User: The target is telomeric repeat-binding factor 2, possibly a single domain of it: MKKKILSMLLVGTMALSMTACGSGKESGVSEAEYDKVVKERDQYKEELEEIKKKEEESKETKEFKVGETWEVDGKFKVTVNSVIATDYRNQFDESNPAAVYVINYTYENIGLKEDLYVNFESKVVDNAGKVASSYPGDTEKYPESVPTGAFCEAEVTIGVENAGSFKDYVSIYDDDYNEYSAIFNLEVQ

The starting binder is a nanobody, numbered sequentially like the target: QVQLQESGGGLVQAGGSLRLSCAASGTIYRLDSMGWYRQAPGKERELVAGIYYDGGTRYADSVKGRFTISRDNAKNTVYLQMNSLKPEDTAVYYCAVVKNGNFRRVEDAAYWGQGTQVTVSS

Predicted complex (target, then binder):
């Protein structure tokens, strides 16, 4: 899609550069040929502006709390259902976090052609601003890639050095590779 | 920490096949998505294929139908079967952990292997 529009812009720009330099009337180009090139330039310019607008909208970051739904119209929704502390500690893990939190969340593929996969353990910042990491928990509700029209309820666990509320940064790409980002400001229930 | 070790690269004639392996060691979370990337001289590193924990896959358009990514979660190993190889597939191939599954954003990879060279001669 971007390649097609870039090709049309390039062709239109070259043709218009020739006609713009000579005002078109003295260059031997027919009025019909000139009008066609101008129309194609204007249409191509409008299409390019629409692509730029979509890119800007895909870069907006929104913030959500537990129970609030992040929805991108026609594409997907994501909701954090709960965040609970657990006393579970994995005997094979060498970290010693101050708290371990279980994030229960649901995501739905509304209109993406490719499968949707959402993981809440990728970018987590704890209560003191320190980056937190995933923790090997004991839940069996693994996130799964889901086709259009399907949803997944999943659980992931994180370990933090500083107990309390935390931020979870989530990004999702659509079929056209536009990035959508959200920050989940999560309080422990 | 995670360490990734690629293997299986080498020299092959056009039309041939290779199978790359990526063994993960250290502390790796089971739900991590994994990707294969490649970088040819003078070019940027690009996605080849990605795989989620559940086996769902993504492919670059240039390799669809020729390459197959798979994983063995019990062995913490990801594979790339490369068939019908072309000279254009010549590159260093890298394994990566991509926790959020956004394979097309190279910046989102958390850990990288050292790479294995694949050279396809005409």
């Amino acid at each position: 899609m971007k390649k097609k529009i870039l090709s049309m812009l390039l062709v239109g720009t070259m043709a218009l550069s020739m006609t713009a330099c000579g005002s078109g009337k003295e260059s031997g180009v027919s009025e019909a040929e000139y009008d066609k090139v101008v129309k194609e330039r204007d249409q191509y310019k409008e299409e390019l502006e629409e692509i730029k607008k979509k890119e800007e909208e895909s870069k907006e970051t929104k913030e959500f709390k537990v129970g609030e739904t992040w929805e991108v119209d026609g594409k997907f929704k994501v909701t954090v259902n709960s965040v609970i502390a657990t006393d579970y500690r994995n005997q094979f893990d060498e970290s010693n976090p101050a708290a371990v939190y279980v994030i229960n969340y649901t995501y739905e593929n509304i209109g993406l052609k490719e499968d949707l996969y959402v993981n809440f353990e990728s970018k987590v910042v704890d209560n003191a601003g320190k980056v937190a990491s995933s923790y090997p928990g004991d839940t069996e509700k693994y996130p799964e890639s889901v086709p259009t029209g399907a949803f997944c309820e999943a659980e992931v666990t994180i370990g933090v050095e500083n107990a309390g509320s935390f931020k979870d940064y989530v990004s999702i790409y659509d079929d056209d590779y536009n990035e959508y980002s959200a920050i989940f400001n999560l309080e422990v229930q | 920490q995670v360490q990734l070790q690629e293997s299986g690269g080498g020299l092959v004639q056009a039309g041939g096949s290779l199978r790359l392996s990526c063994a993960a060691s250290g502390t790796i979370y089971r739900l991590d998505s994994m990707g294969w990337y490649r970088q040819a001289p003078g070019k940027e590193r690009e996605l080849v294929a990605g795989i989620y924990y559940d086996g769902g896959t993504r492919y670059a358009d240039s390799v669809k139908g020729r390459f197959t990514i798979s994983r063995d979660n019990a062995k913490n190993t990801v594979y790339l079967q490369m068939n019908s190889l072309k000279p254009e597939d010549t590159a260093v191939y890298y394994c990566a952990v991509v926790k959020n599954g956004n394979f097309r954003r190279v910046e989102d990879a958390a850990y990288w292997g050292q790479g294995t060279q694949v050279t396809v001669s005409s």

Where do they meet?

Expert: The binder's CDR1 lies against target Tyr117, Pro136, Tyr142 and Pro143, CDR2 against target Glu114 and Ser145, and CDR3 along the target strands bearing Tyr173 and Tyr177. All structures and binding outcomes here are computed, with nothing measured in an assay.

User: Taking the start as the working design, will the target be bound less tightly after Y29N/Y52V?

Expert: Yes, predicted binding is far weaker. Tyr29 rests on target Pro136, and Tyr52 on target Tyr117 and Ser145. Losing both rings probably costs contact surface, though the variant has no reliable pose to confirm it.

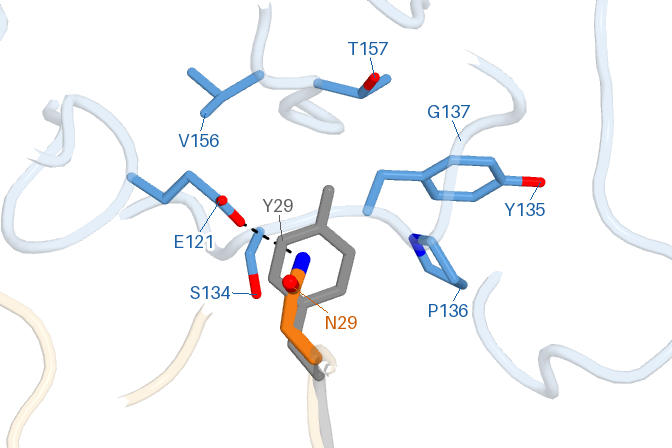
Y29N near target Pro136, with the old side chain gray, the new one orange and target residues blue. Dashes in these pictures mark polar contacts in a single prediction; the text goes by what most predictions agree on, which may be fewer bonds.

User: True or false: compared with the working design, Y52T/R105K changes binding very little.

Expert: False; predicted binding deteriorates. Tyr52 again loses its ring, and Arg105, which lies on target Tyr173 and forms a salt bridge with Glu179, loses its flat guanidinium group. Either could matter; the new contacts are uncertain.

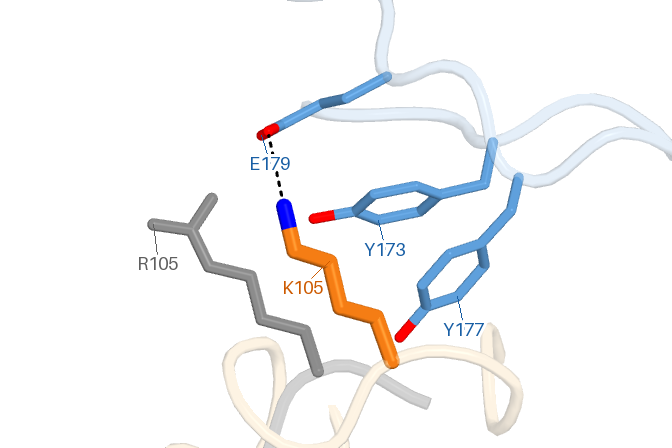
R105K beside target Tyr173, Tyr177 and Glu179.

User: What happens to binding with G56M/N100R?

Expert: It is predicted to weaken greatly. Gly56 only grazes target Ser145, and Asn100 target Tyr117 and Ser122. Longer side chains may not fit, but such faint contacts explain little.

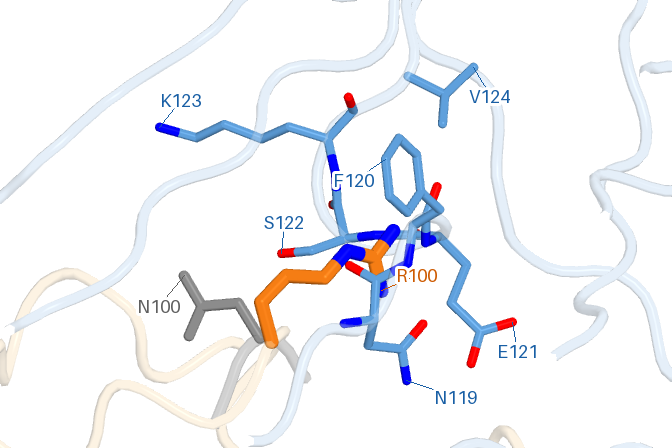
N100R overlaid on the earlier pose, near target Asn119 and Ser122.

User: Is the target held less tightly after Y29L/Y52A/R58K/N100R?

Expert: Yes, far less in the prediction, with no dependable pose. Both tyrosine contacts are at stake, along with Arg58's salt bridge to target Glu114 and hydrogen bond to the Asp115 backbone. No single mutation can be blamed.

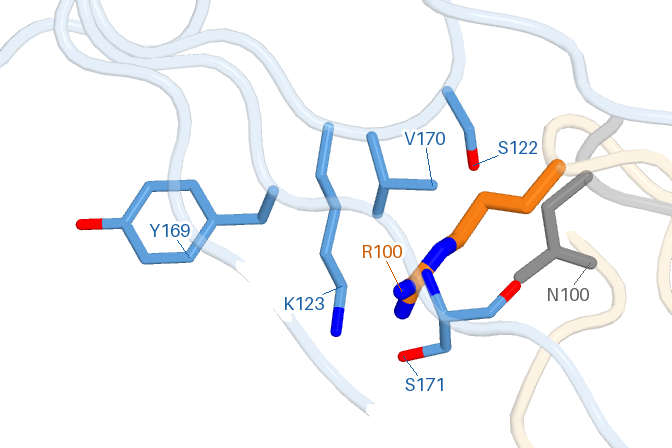
N100R overlaid on the earlier pose, near target Lys123 and Ser171.

User: True or false: D54E/G56I/N102Y/R105K makes little difference.

Expert: False; computed binding drops sharply. Asp54 hydrogen-bonds to target Ser145, and Asn102 to the target Ser171 backbone. Such bonds depend on reach, so longer replacements may disrupt them.

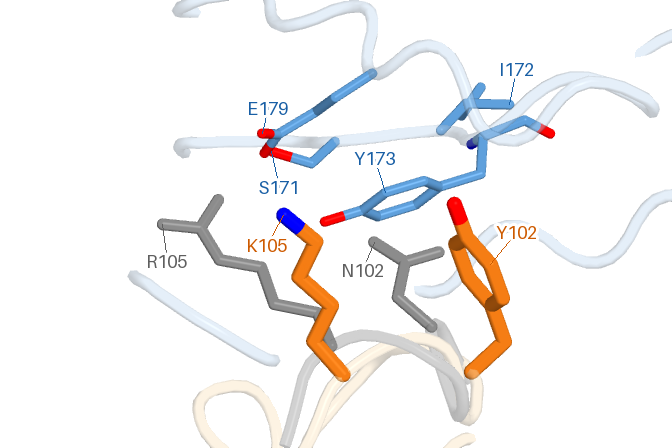
N102Y/R105K overlaid on the earlier pose, near target Ser171, Tyr173 and Glu179.

User: What if we go with D54N/R58K/K99M/R104F?

Expert: Predicted binding gets much weaker. Asn54 should ease repulsion from target Glu144, but Arg58's polar contacts and Arg104's contact with target Tyr177 are also in play. The model cannot place this variant reliably, leaving the cause open.

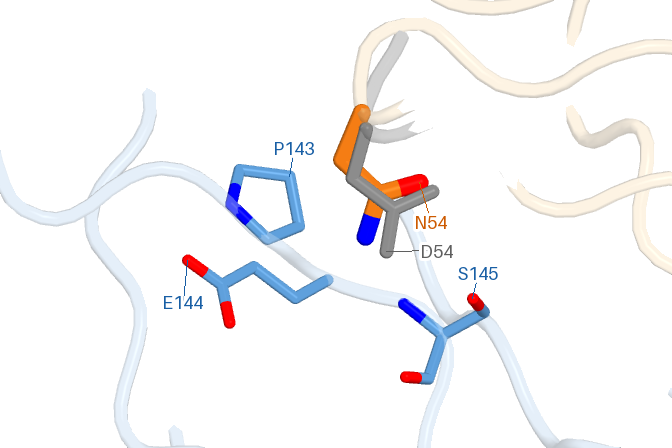
D54N overlaid on the earlier pose, beside target Glu144 and Ser145.

User: Will binding be looser after Y29S/R30Y/K99D/R104P?

Expert: No, it is predicted to be far tighter, and this becomes the working design. Ser29 gives up target Pro136 for a hydrogen bond to Glu121. Tyr30 makes no steady contact, where arginine brushed target Tyr142. Lys99 hardly engaged the target, whereas Asp99 lies against target Ser122 and Lys123 and bonds to Ser122 through its backbone. Pro104 rests on target Tyr173 instead of Tyr177.

An acid plausibly suits the neighbourhood of target Lys123 better than another lysine. However, the whole pose shifts, with Arg58 losing its salt bridge, so the credit belongs to the set.

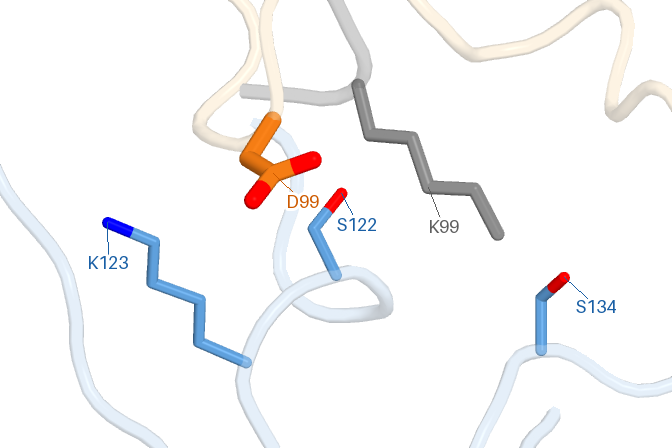
K99D beside target Ser122, Lys123 and Ser134.

User: True or false: S29A/L31F/G101V/N102S leaves binding about the same.

Expert: False; predicted binding falls steeply. Ala29 cannot keep the side-chain bond to target Glu121, and Ser102 may not reach the target Tyr173 backbone as asparagine does. Added bulk at 31 and 101, both near target Tyr117 and Asn119, clouds the cause.

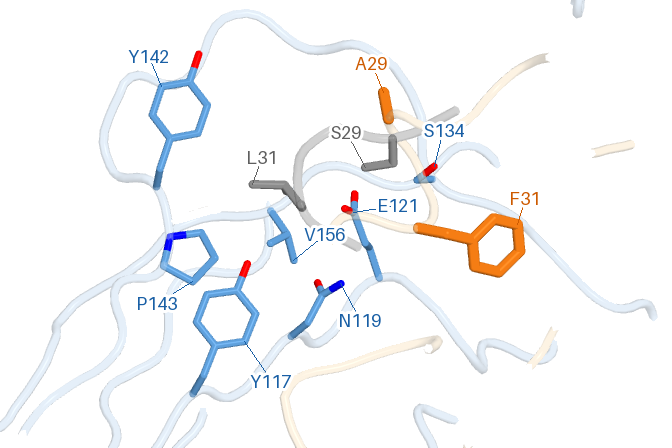
L31F/S29A overlaid on the earlier pose, near target Glu121 and Tyr142.

User: What does Y53D/R105I do?

Expert: It greatly weakens predicted binding. Tyr53 nestles against target Tyr117 and Tyr142, and Arg105 now lies on target Tyr177. A small acid and a branched aliphatic group probably suit these aromatic surfaces less well.

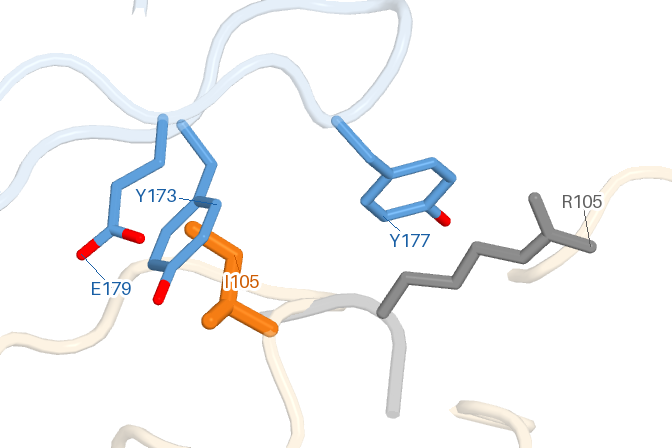
R105I overlaid on the earlier pose, near target Tyr173 and Tyr177.

User: Is the target bound less tightly after N102M/F103M?

Expert: Yes, much less, according to the model. Phe103 only skims target Tyr173 and Tyr177, while Asn102 lies on Tyr173 and bonds to its backbone. Losing that amide is a plausible cause, though untested alone.

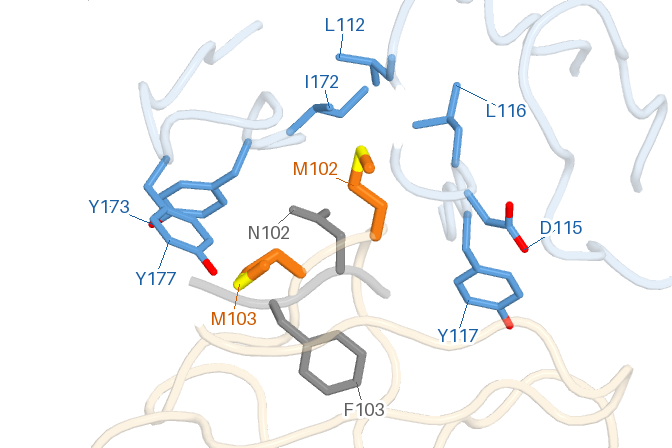
N102M/F103M near target Tyr117, Tyr173 and Tyr177.

User: True or false: N100D/G101V hardly affects binding.

Expert: False; binding is expected to be far worse. Asn100 sits against target Val170 and Ser171, and Gly101 just reaches target Tyr117 and Asn119. A charge and a branched side chain may fit poorly so near the target's backbone.

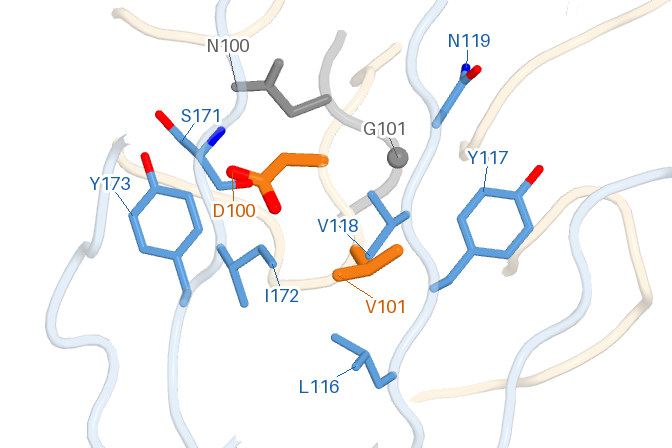
N100D/G101V overlaid on the earlier pose, near target Asn119 and Ser171.

User: What happens with L31I/D108Y?

Expert: Modelled binding gets much weaker, even though Tyr108 removes a like charge near target Glu179. Leu31 fits against target Glu121, Tyr142 and Pro143, its backbone bonding to Tyr117 and Asn119. Isoleucine's earlier branch might disturb this, or Tyr108 might be too bulky.

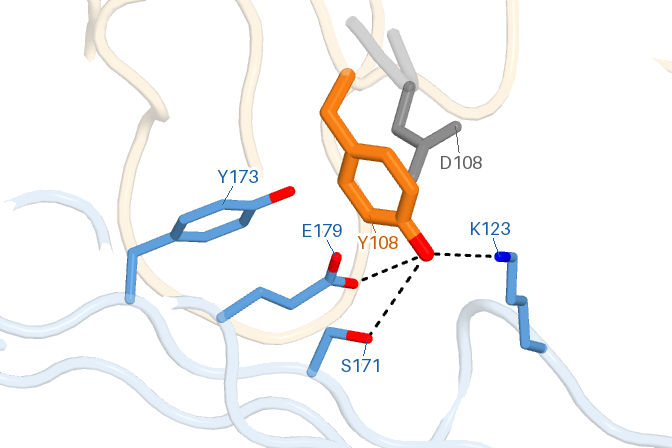
D108Y near target Tyr173 and Glu179.

User: Will L31F/N102H loosen binding?

Expert: Yes, greatly, in the prediction. Rings replace both the leucine against target Tyr142 and Pro143 and the amide at target Tyr173. With no trustworthy pose, their effects cannot be separated.

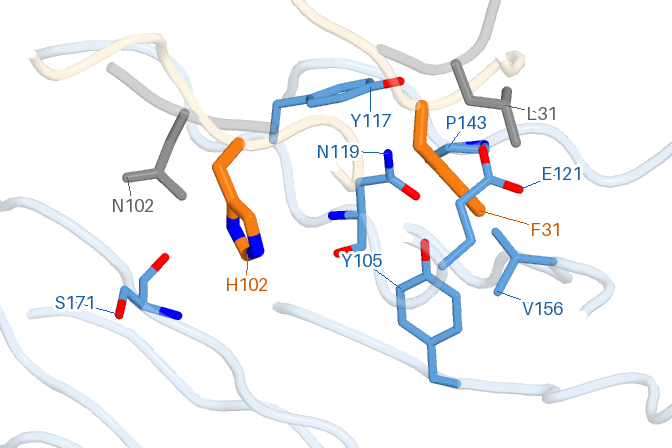
L31F/N102H overlaid on the earlier pose, near target Tyr117, Pro143 and Ser171.

User: True or false: S29N/G101S changes binding very little.

Expert: False; predicted binding improves, and both mutations join the working design. Position 29 trades its bond to target Glu121 for bonds to the side chain and backbone of Ser134. Where glycine hardly made contact, Ser101 touches target Val118 and bonds to the Asn119 and Ser171 backbones. A small polar residue seems to suit this spot.

Asn29 also appeared in the first round, so that loss may reflect Y52V or the different surrounding sequence.

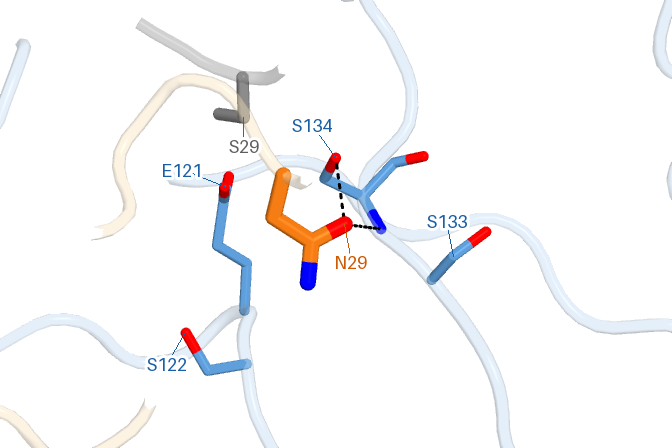
S29N beside target Glu121 and Ser134.

User: What happens if we take L31G/R105G?

Expert: Predicted binding weakens drastically. Glycine removes the side chains lying against target Glu121 and Pro143 and against target Tyr177, and may also make both loops floppier.

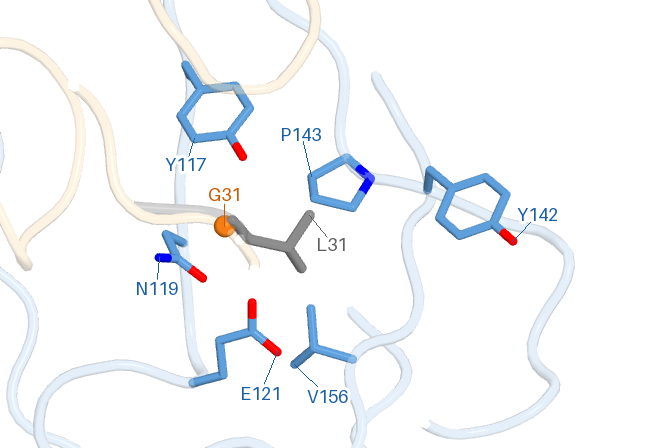
L31G near target Glu121, Tyr142 and Pro143.

User: Is binding less tight after R58G/S101R?

Expert: Yes, the computed loss is large. Gly58 cannot cover target Glu114 and Tyr177 as arginine does, and Arg101 probably crowds the space serine occupies between target Asn119 and Ser171.

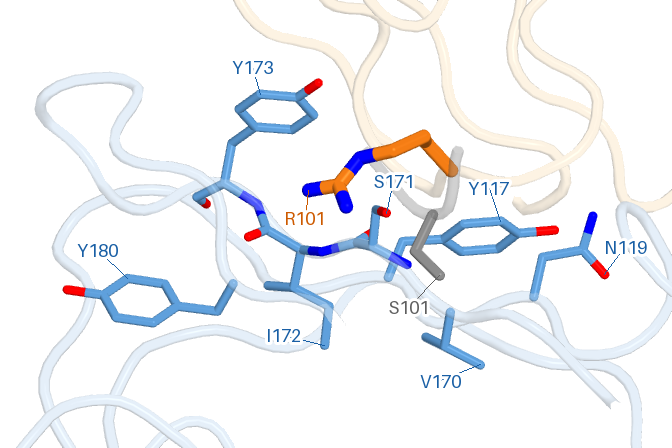
S101R overlaid on the earlier pose, near target Asn119 and Ser171.

User: True or false: Y30F/D32S/R58P/F103Y barely alters binding.

Expert: False; predicted binding deteriorates badly. Tyr30, now against target Tyr142, and the lightly engaged Phe103 change modestly. Likelier causes are losing Asp32's hydrogen bonds to target Asn119 and Ser122, or replacing Arg58 with backbone-constraining proline.

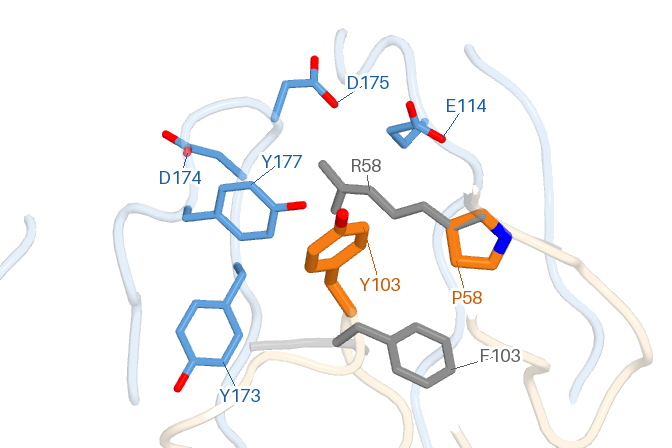
R58P/F103Y overlaid on the earlier pose, near target Glu114, Tyr173 and Tyr177.

User: And what happens with Y30N/L31Y?

Expert: Predicted binding improves, so this becomes the working design. Position 30 leaves target Tyr142, and its asparagine hydrogen-bonds to target Glu121 and the Tyr135 backbone. Tyr31 keeps leucine's backbone bonds and its contacts with target Glu121 and Pro143, adding Tyr142 and Val156. Elsewhere, Asn102 gains a backbone bond with target Tyr117, while Asp32 loses its bond to Ser122 and Ser101 its bond to Asn119.

Position 31 evidently has room for a ring. The Phe31 variants may have suffered from their accompanying mutations, including the loss of Asn102, or from lacking the hydroxyl.

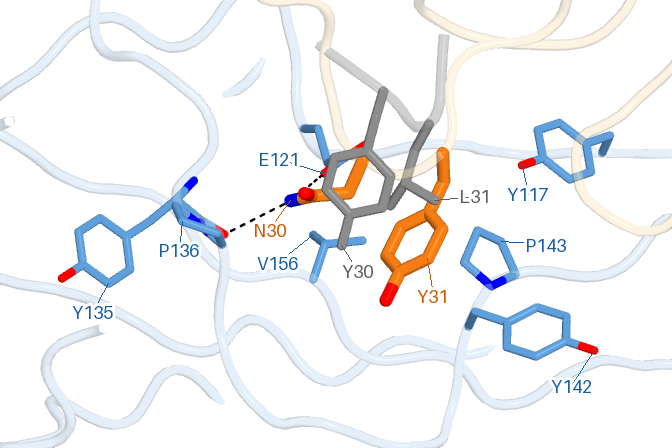
L31Y/Y30N among target Glu121, Tyr135, Tyr142 and Val156.

User: Which design is best overall, and what does this target want?

Expert: The best carries Y29N/R30N/L31Y/K99D/G101S/R104P, has a confidently modelled interface, and is predicted to bind far better than the start: QVQLQESGGGLVQAGGSLRLSCAASGTINNYDSMGWYRQAPGKERELVAGIYYDGGTRYADSVKGRFTISRDNAKNTVYLQMNSLKPEDTAVYYCAVVDNSNFPRVEDAAYWGQGTQVTVSS

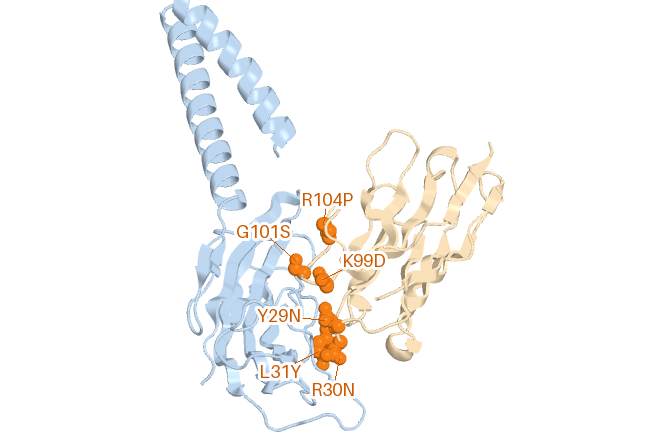
The final complex, with the target pale blue, the binder pale orange and side chains that differ from the start as orange spheres.

The predictions favor asparagines at binder positions 29 and 30 for hydrogen bonds around target Ser134 and Glu121, and tyrosine at 31 against target Tyr142, Pro143 and Val156. In CDR2, they favor keeping Tyr52 and Tyr53 on the target's tyrosines, Asp54 at target Ser145, and Arg58, whose salt bridge with target Glu114 is back in this design.

In CDR3, they favor compact polar residues, Asp99, Asn100, Ser101 and Asn102, bonding to target Ser122 and the backbone around Tyr117, Asn119 and Ser171. Pro104 and Arg105 then cover target Tyr173 and Tyr177.

They disfavor bulky or branched residues at 100 to 102, shrinking Tyr52 or Tyr53, and replacing Arg58 or Arg105, even with lysine. Since mutations always came in groups, these preferences are inferences from combinations.